Designing a minibinder for a CoA binding domain protein

How does a small helical protein hold on to a surface that is only partly greasy? Our target, a CoA binding domain protein from Bacillota, poses this problem. Its site mixes the rings of Tyr25 and Pro97 with exposed backbone, glutamines and charged side chains, and any polar group a binder covers needs a partner to replace the water it loses. Nothing here is measured: the structures are computational predictions, and each outcome is a computed assessment of their interface.

The target is: MFANDILKNNQTFAVIGVSPDPEKYSYRIFKRLLENGYQTYGISPRYENIDGIPIYPDLSSVPAKIEVAVFVVNPKIGATYVTQCQEAGVQYLWMQPGTYDDALIDTLSQSQIPYVLDCILQRCPEK

The starting binder, 88 residues long, is: NVTARDALRDVREYARTGRKSTLSRIERLVNRYPEGRPLHYLFSSLAQIYDFRDDDDDDDDGVRELRRRLDEALDELLAFVERAAAAE

A model of the two together, with the target as the first chain:
Amino acid sequence: MFANDILKNNQTFAVIGVSPDPEKYSYRIFKRLLENGYQTYGISPRYENIDGIPIYPDLSSVPAKIEVAVFVVNPKIGATYVTQCQEAGVQYLWMQPGTYDDALIDTLSQSQIPYVLDCILQRCPEK
Amino acid sequence: NVTARDALRDVREYARTGRKSTLSRIERLVNRYPEGRPLHYLFSSLAQIYDFRDDDDDDDDGVRELRRRLDEALDELLAFVERAAAAE
Repeated sequence: MFANDILKNNQTFAVIGVSPDPEKYSYRIFKRLLENGYQTYGISPRYENIDGIPIYPDLSSVPAKIEVAVFVVNPKIGATYVTQCQEAGVQYLWMQPGTYDDALIDTLSQSQIPYVLDCILQRCPEK
Repeated sequence: NVTARDALRDVREYARTGRKSTLSRIERLVNRYPEGRPLHYLFSSLAQIYDFRDDDDDDDDGVRELRRRLDEALDELLAFVERAAAAE
């Protein structure tokens, strides 16, 4: 399964749209990747720190080469990050349930960055 | 033991009533099924749809359309479960 191959073969993940609220799925997904041992960087224009972990305002500010960008925002906000992902050389886009619509899927296809429509919480079980 | 049919009916009731946050009601169903169960991930996917689409005071029409689409999807899933049960 392609989604499992992405998780097996990559180490460095960005989570686009992280939140400090534990009731939000953006927080849960960020923590799940960290708990599963991935090098995980949170991206948000609103927060500088979550649970003592530095958060970055954009992909270019991350002090690492991001391999996989995980989208945890609505499609309108997510669309504004596609160019950043291209410029950062992101190898795969990971779209959580609720983060895409038909227009965004067309944009992703035109970007030619491989992408999956899948769920981190399903592929990275709780430890 | 709770069947998939019973679980989908519970989600439909919560989505339809709107008495409390739809997200809160779906989360109760997520927590009712342990991780590893297919229904856990079905309900968590529905919860994420509401969670990611309910930010920054987005257009009320968009939220109503999402809820309508969810209700239709639950109808389709329930019909599928009923056909599978009848074929056994």

Every substitution is in the binder, and each design is built on the running best and compared with it.

We begin with Tyr41→Asn, in helix 3, where the ring rests against the target's Gln122, and Asp61→Glu, away from the interface. The design ranks better and becomes the running best. Asn41 still meets Gln122, but the binder shifts, bringing its Lys20 to the target's Glu23 and Tyr25. That repositioning may explain the gain, though neither substitution can claim it alone.

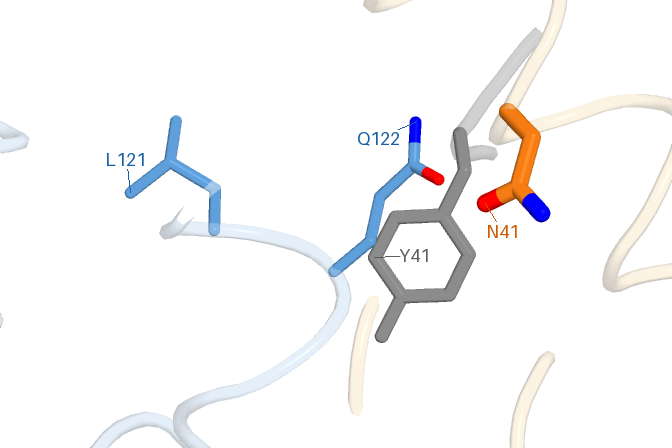
Tyr41→Asn beside the target's Leu121 and Gln122, with the old side chain gray, the new one orange and target residues blue. Here and below, any dashes link polar atoms that lie close in one sampled model; only those that persist from model to model count as bonds in the text.

Next come Glu27→Trp and Ile49→Leu. Glu27, in helix 2, now forms a salt bridge with the target's Arg32, while Ile49, in helix 3, lies against its Pro97 and Gly98. This pair ranks worse and is dropped. Tryptophan finds no lasting partner and leucine keeps only Gly98, so the likely cost is a charge pair and some packing.

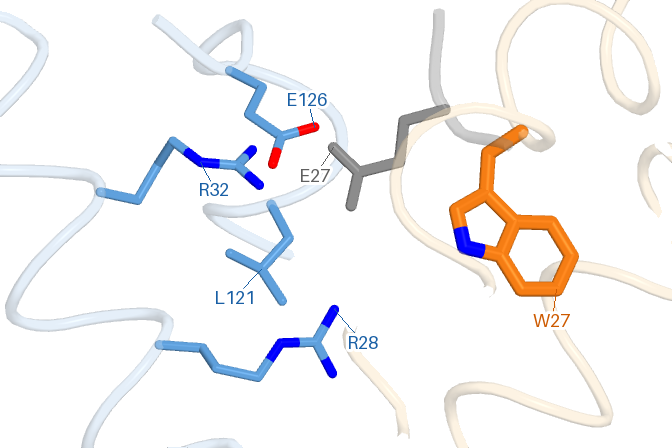
Glu27→Trp near the target's Arg28, Arg32 and Glu126.

Now take Arg19→Ile and Asp51→Ser. Arg19, in a loop, pairs with the target's Glu23; Asp51, in helix 3, pairs with its Lys24 and hydrogen-bonds to its Tyr25 backbone. The result ranks far worse, with no reliable placement of the binder. Removing both charges plausibly loosens the hold on this stretch of target.

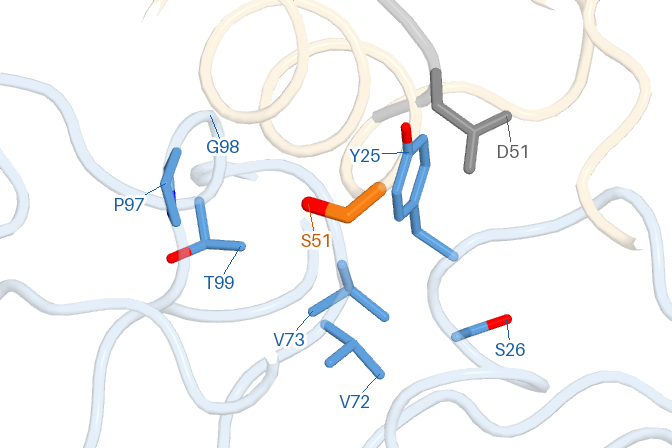
Asp51→Ser laid onto the earlier pose, with target residues including Tyr25, Ser26 and Pro97.

Phe43→Tyr adds a hydroxyl to a helix 3 ring that only grazes the target's Tyr25. It ranks better, and we carry it forward. The new ring is just as peripheral, and although the binder's Arg28 now reaches the target's Glu126, the contacts offer no clear explanation.

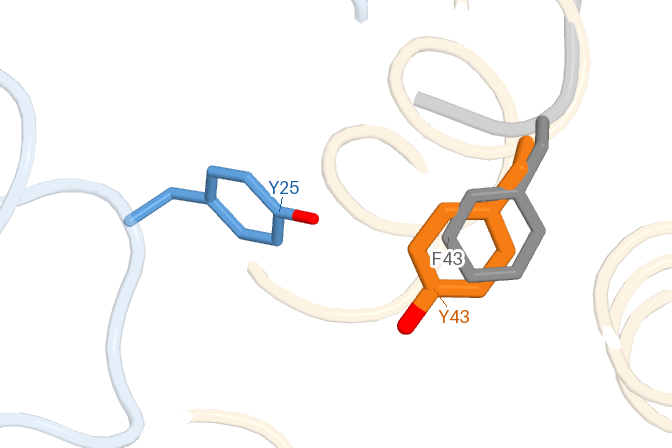
Phe43→Tyr beside the target's Tyr25.

Asn41→Tyr restores the original ring beside the target's Gln122, along with Phe80→Tyr, off the interface in helix 4. Here the ranking is worse, so neither stays. Tyr41 finds only Gln122 again, while the binder's Ser21 loses a hydrogen bond to the target's Glu23. Either substitution could be responsible.

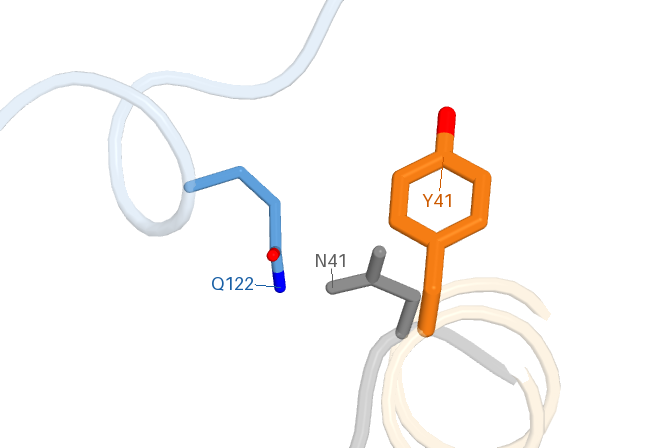
Asn41→Tyr beside the target's Gln122.

Arg37→Ala trims a loop residue that has no lasting contact with the target. On its own it ranks far worse, and the predicted docking becomes uncertain. No direct contact accounts for this.

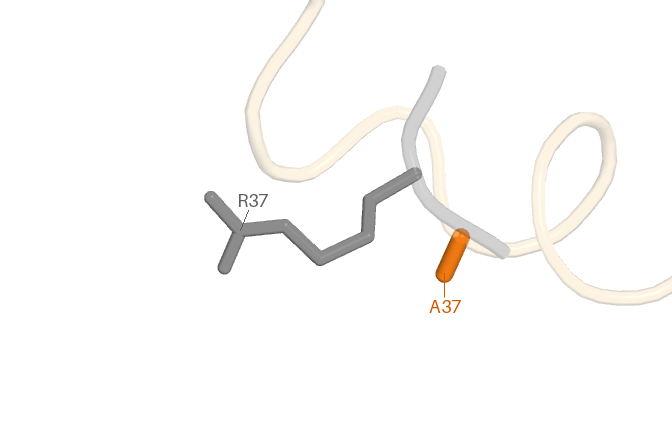
Arg37→Ala laid onto the earlier pose, with no target residue close enough to draw.

The following design combines Arg37→Ala and Asn41→Tyr with Ser44→Ala. Asn41 touches the target's Gln122, and Ser44, in helix 3, skims its Tyr25. Together they rank better, giving a new running best. The binder shifts: Ala44 nestles against the target's Tyr25 and Pro97, and Tyr41 reaches its Pro97 and Asp118 and hydrogen-bonds to its Tyr100. A methyl group plausibly suits those rings better than a hydroxyl does. Ser44→Ala is never tested alone, however, and the lesson is that substitutions from poorer designs can work in a new combination.

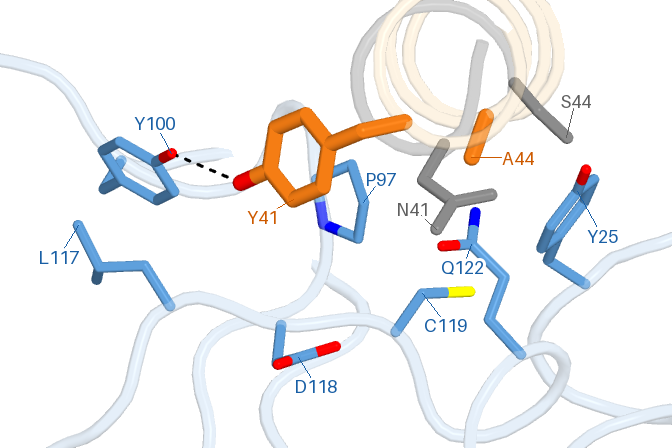
Asn41→Tyr and Ser44→Ala, with the old binder laid onto the new pose, near the target's Tyr25, Pro97, Tyr100 and Asp118.

Consider Asn31→Asp and His40→Lys. Asn31, in helix 2, has no regular partner, whereas His40, in helix 3, leans on the target's Gln122 and bonds to it through the backbone. The design ranks far worse and is set aside. Lys40 hardly reaches Gln122, the pose moves, and Ala44 leaves the target's rings. A flexible lysine may be a poor replacement for the compact histidine, though the added acid could also matter.

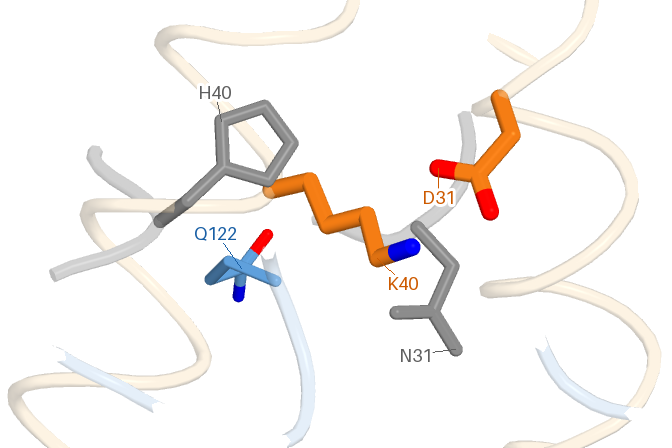
His40→Lys and Asn31→Asp, with the target's Gln122.

Then we have Glu27→Gln and Phe52→Trp. Glu27 now pairs with the target's Arg28, and Phe52, in helix 3, sits among its Val72, Val73, Asn74 and Thr99. A far worse ranking follows. Neutral glutamine gives up the salt bridge, and tryptophan trades Val72 for Gly98. Lost charge, an oversized ring or both may be to blame.

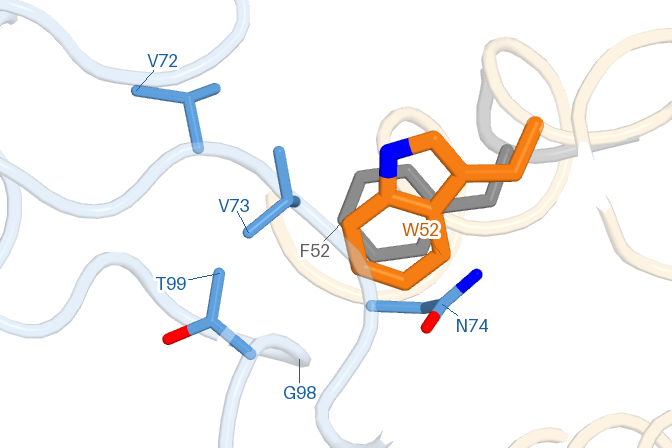
Phe52→Trp among the target's Val72, Val73, Asn74, Gly98 and Thr99.

Gln48→Leu and Asp51→Trp make helix 3 greasier. Gln48 lies against the target's Tyr25 and hydrogen-bonds to its Gln96 and Pro97 backbone, while Asp51 bonds to the Tyr25 backbone. This too ranks far worse, and the binder has no dependable position. Neither replacement can reproduce those bonds, which probably leaves polar target groups unsatisfied.

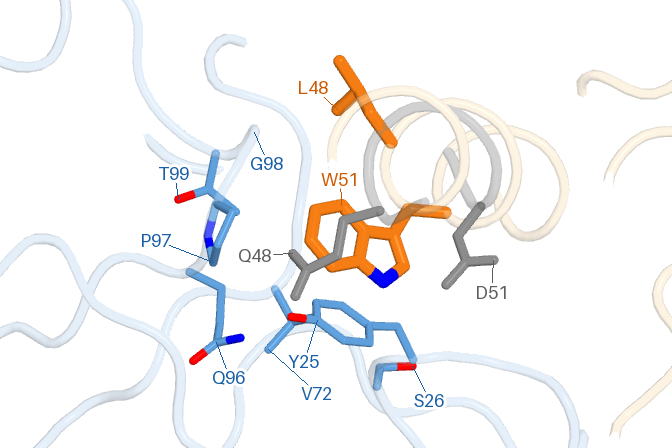
Asp51→Trp and Gln48→Leu near the target's Tyr25, Gln96 and Pro97.

Asp57→Glu, in a loop, and Asp60→Glu, in helix 4, lengthen two acids that stand clear of the target. The ranking is about the same, and the running best stands. Glu57 brushes the target's Asn74 and Ile77, and the binder's Asp55 pairs with its Arg46, but such exposed contacts seem to add little.

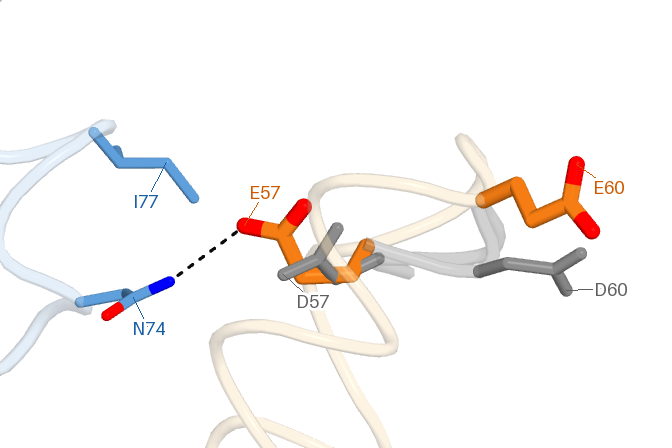
Asp57→Glu and Asp60→Glu, with the target's Asn74 and Ile77.

Ala7→Val, in helix 1, and Asp75→Glu, in helix 4, also alter residues outside the interface. This design ranks better and takes over as the running best. Neither new side chain reaches the target, but the backbones of the binder's Asp51 and Asp54 gain hydrogen bonds to the target's Lys24 and Arg46, respectively. Any effect is presumably indirect, perhaps through the binder's own fold.

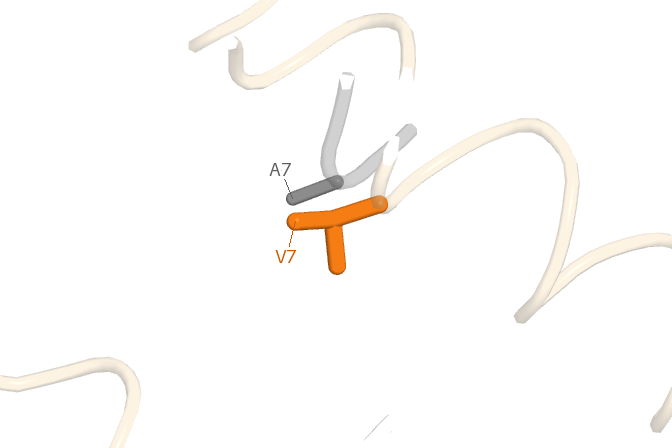
Ala7→Val, with no target residue close enough to draw.

Ser45→Gln and Ile49→Leu change helix 3 where it meets the target's Pro97 and Gly98, respectively. The ranking holds roughly level, and we keep neither. Both contacts survive, suggesting some latitude at these positions.

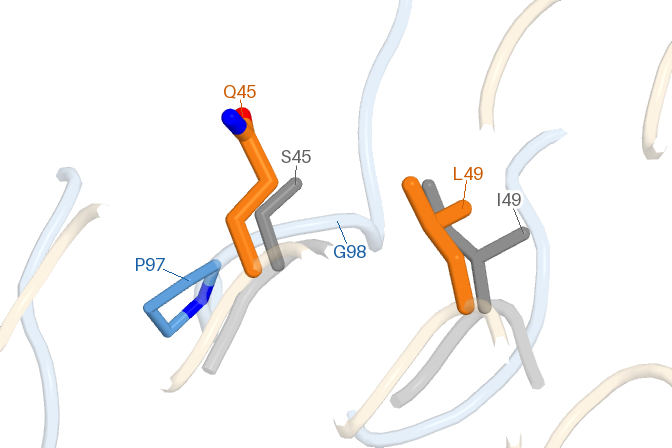
Ser45→Gln and Ile49→Leu against the target's Pro97 and Gly98.

With Lys20→Ser and Ala44→Thr, we change a helix 2 residue at the fringe of the target's Glu23 and the methyl against its Tyr25 and Pro97. The design ranks far worse, and its binding mode is unresolved. Threonine's branch may crowd the rings, although the loss of lysine cannot be excluded.

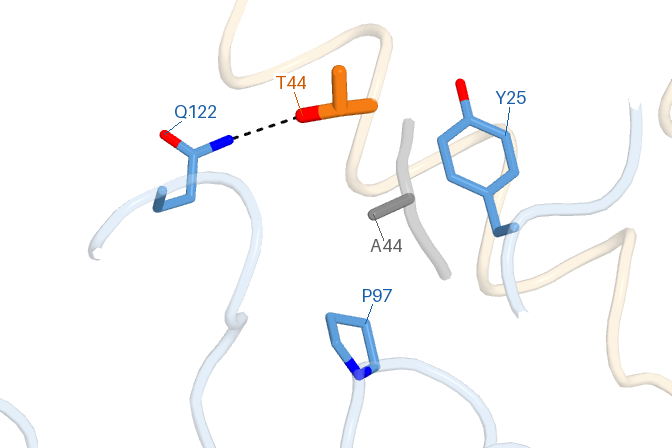
Ala44→Thr near the target's Tyr25, Pro97 and Gln122.

Lys20→Arg and Glu27→Asp preserve the charges facing the target's Glu23 and Arg28, respectively. They rank about the same and are not adopted. Arg20 stays marginal and Asp27 keeps the salt bridge, suggesting that charge matters more than length at position 27.

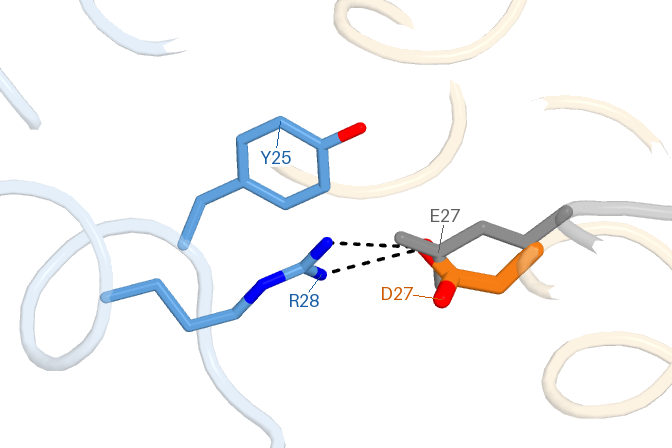
Glu27→Asp near the target's Tyr25 and Arg28.

His40→Thr and Ala44→Val replace the histidine hydrogen-bonded to the target's Gln122 and the alanine against its Tyr25 and Pro97. The outcome is a far worse ranking. Val44 still touches both rings, but the binder shifts, Thr40 almost loses Gln122, and Tyr41 leaves the target's Asp118. As with threonine at position 44, branching may prevent a close approach, though the missing histidine could explain as much.

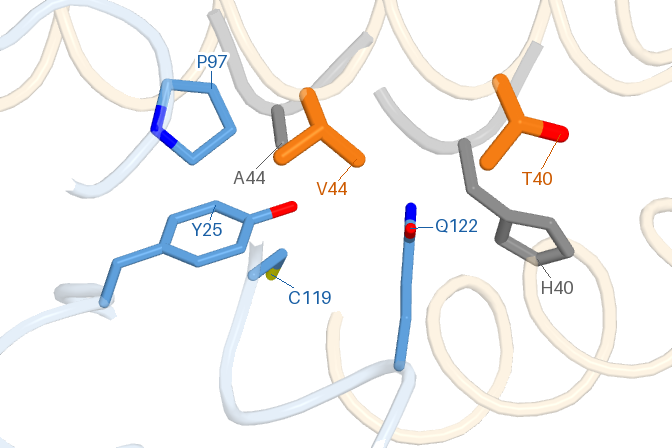
Ala44→Val and His40→Thr near the target's Tyr25, Pro97, Cys119 and Gln122.

The best design overall is therefore the one that adds Ala7→Val and Asp75→Glu. It retains Arg37→Ala, Phe43→Tyr, Ser44→Ala and Asp61→Glu, with position 41 back to tyrosine. It ranks far better than the start, and its interface is predicted with confidence.

Its sequence is: NVTARDVLRDVREYARTGRKSTLSRIERLVNRYPEGAPLHYLYASLAQIYDFRDDDDDDDEGVRELRRRLDEALEELLAFVERAAAAE

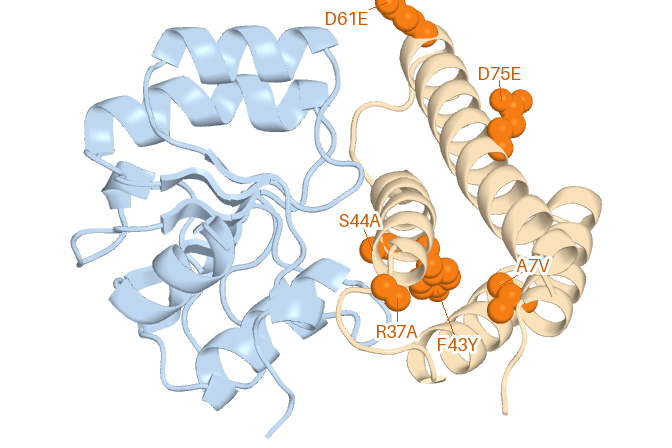
The final complex, with the target pale blue, the binder pale orange and side chains that differ from the start as orange spheres.

So what does this target want? The predictions favor an interface carried by helix 3, with a small, nonpolar Ala44 against the target's Tyr25 and Pro97, and the binder's Tyr43 and Ala47 also beside Tyr25. They favor Gln48 and Asp51 as hydrogen-bonding partners for the target's Gln96 and exposed backbone, and Phe52 against its Val72 to Asn74. At the helix's start, His40 and Tyr41 engage the target's Gln122 and Asp118, and in helix 2 an acid at position 27 meets its Arg28. Positions 45 and 49 appear more forgiving.

The predictions disfavor branching at 44, replacing His40, greasy side chains at 48 and 51, tryptophan at 52, and removing the charge at 27. Each of those warnings comes from paired substitutions, so they describe a pattern and leave the share of each residue open.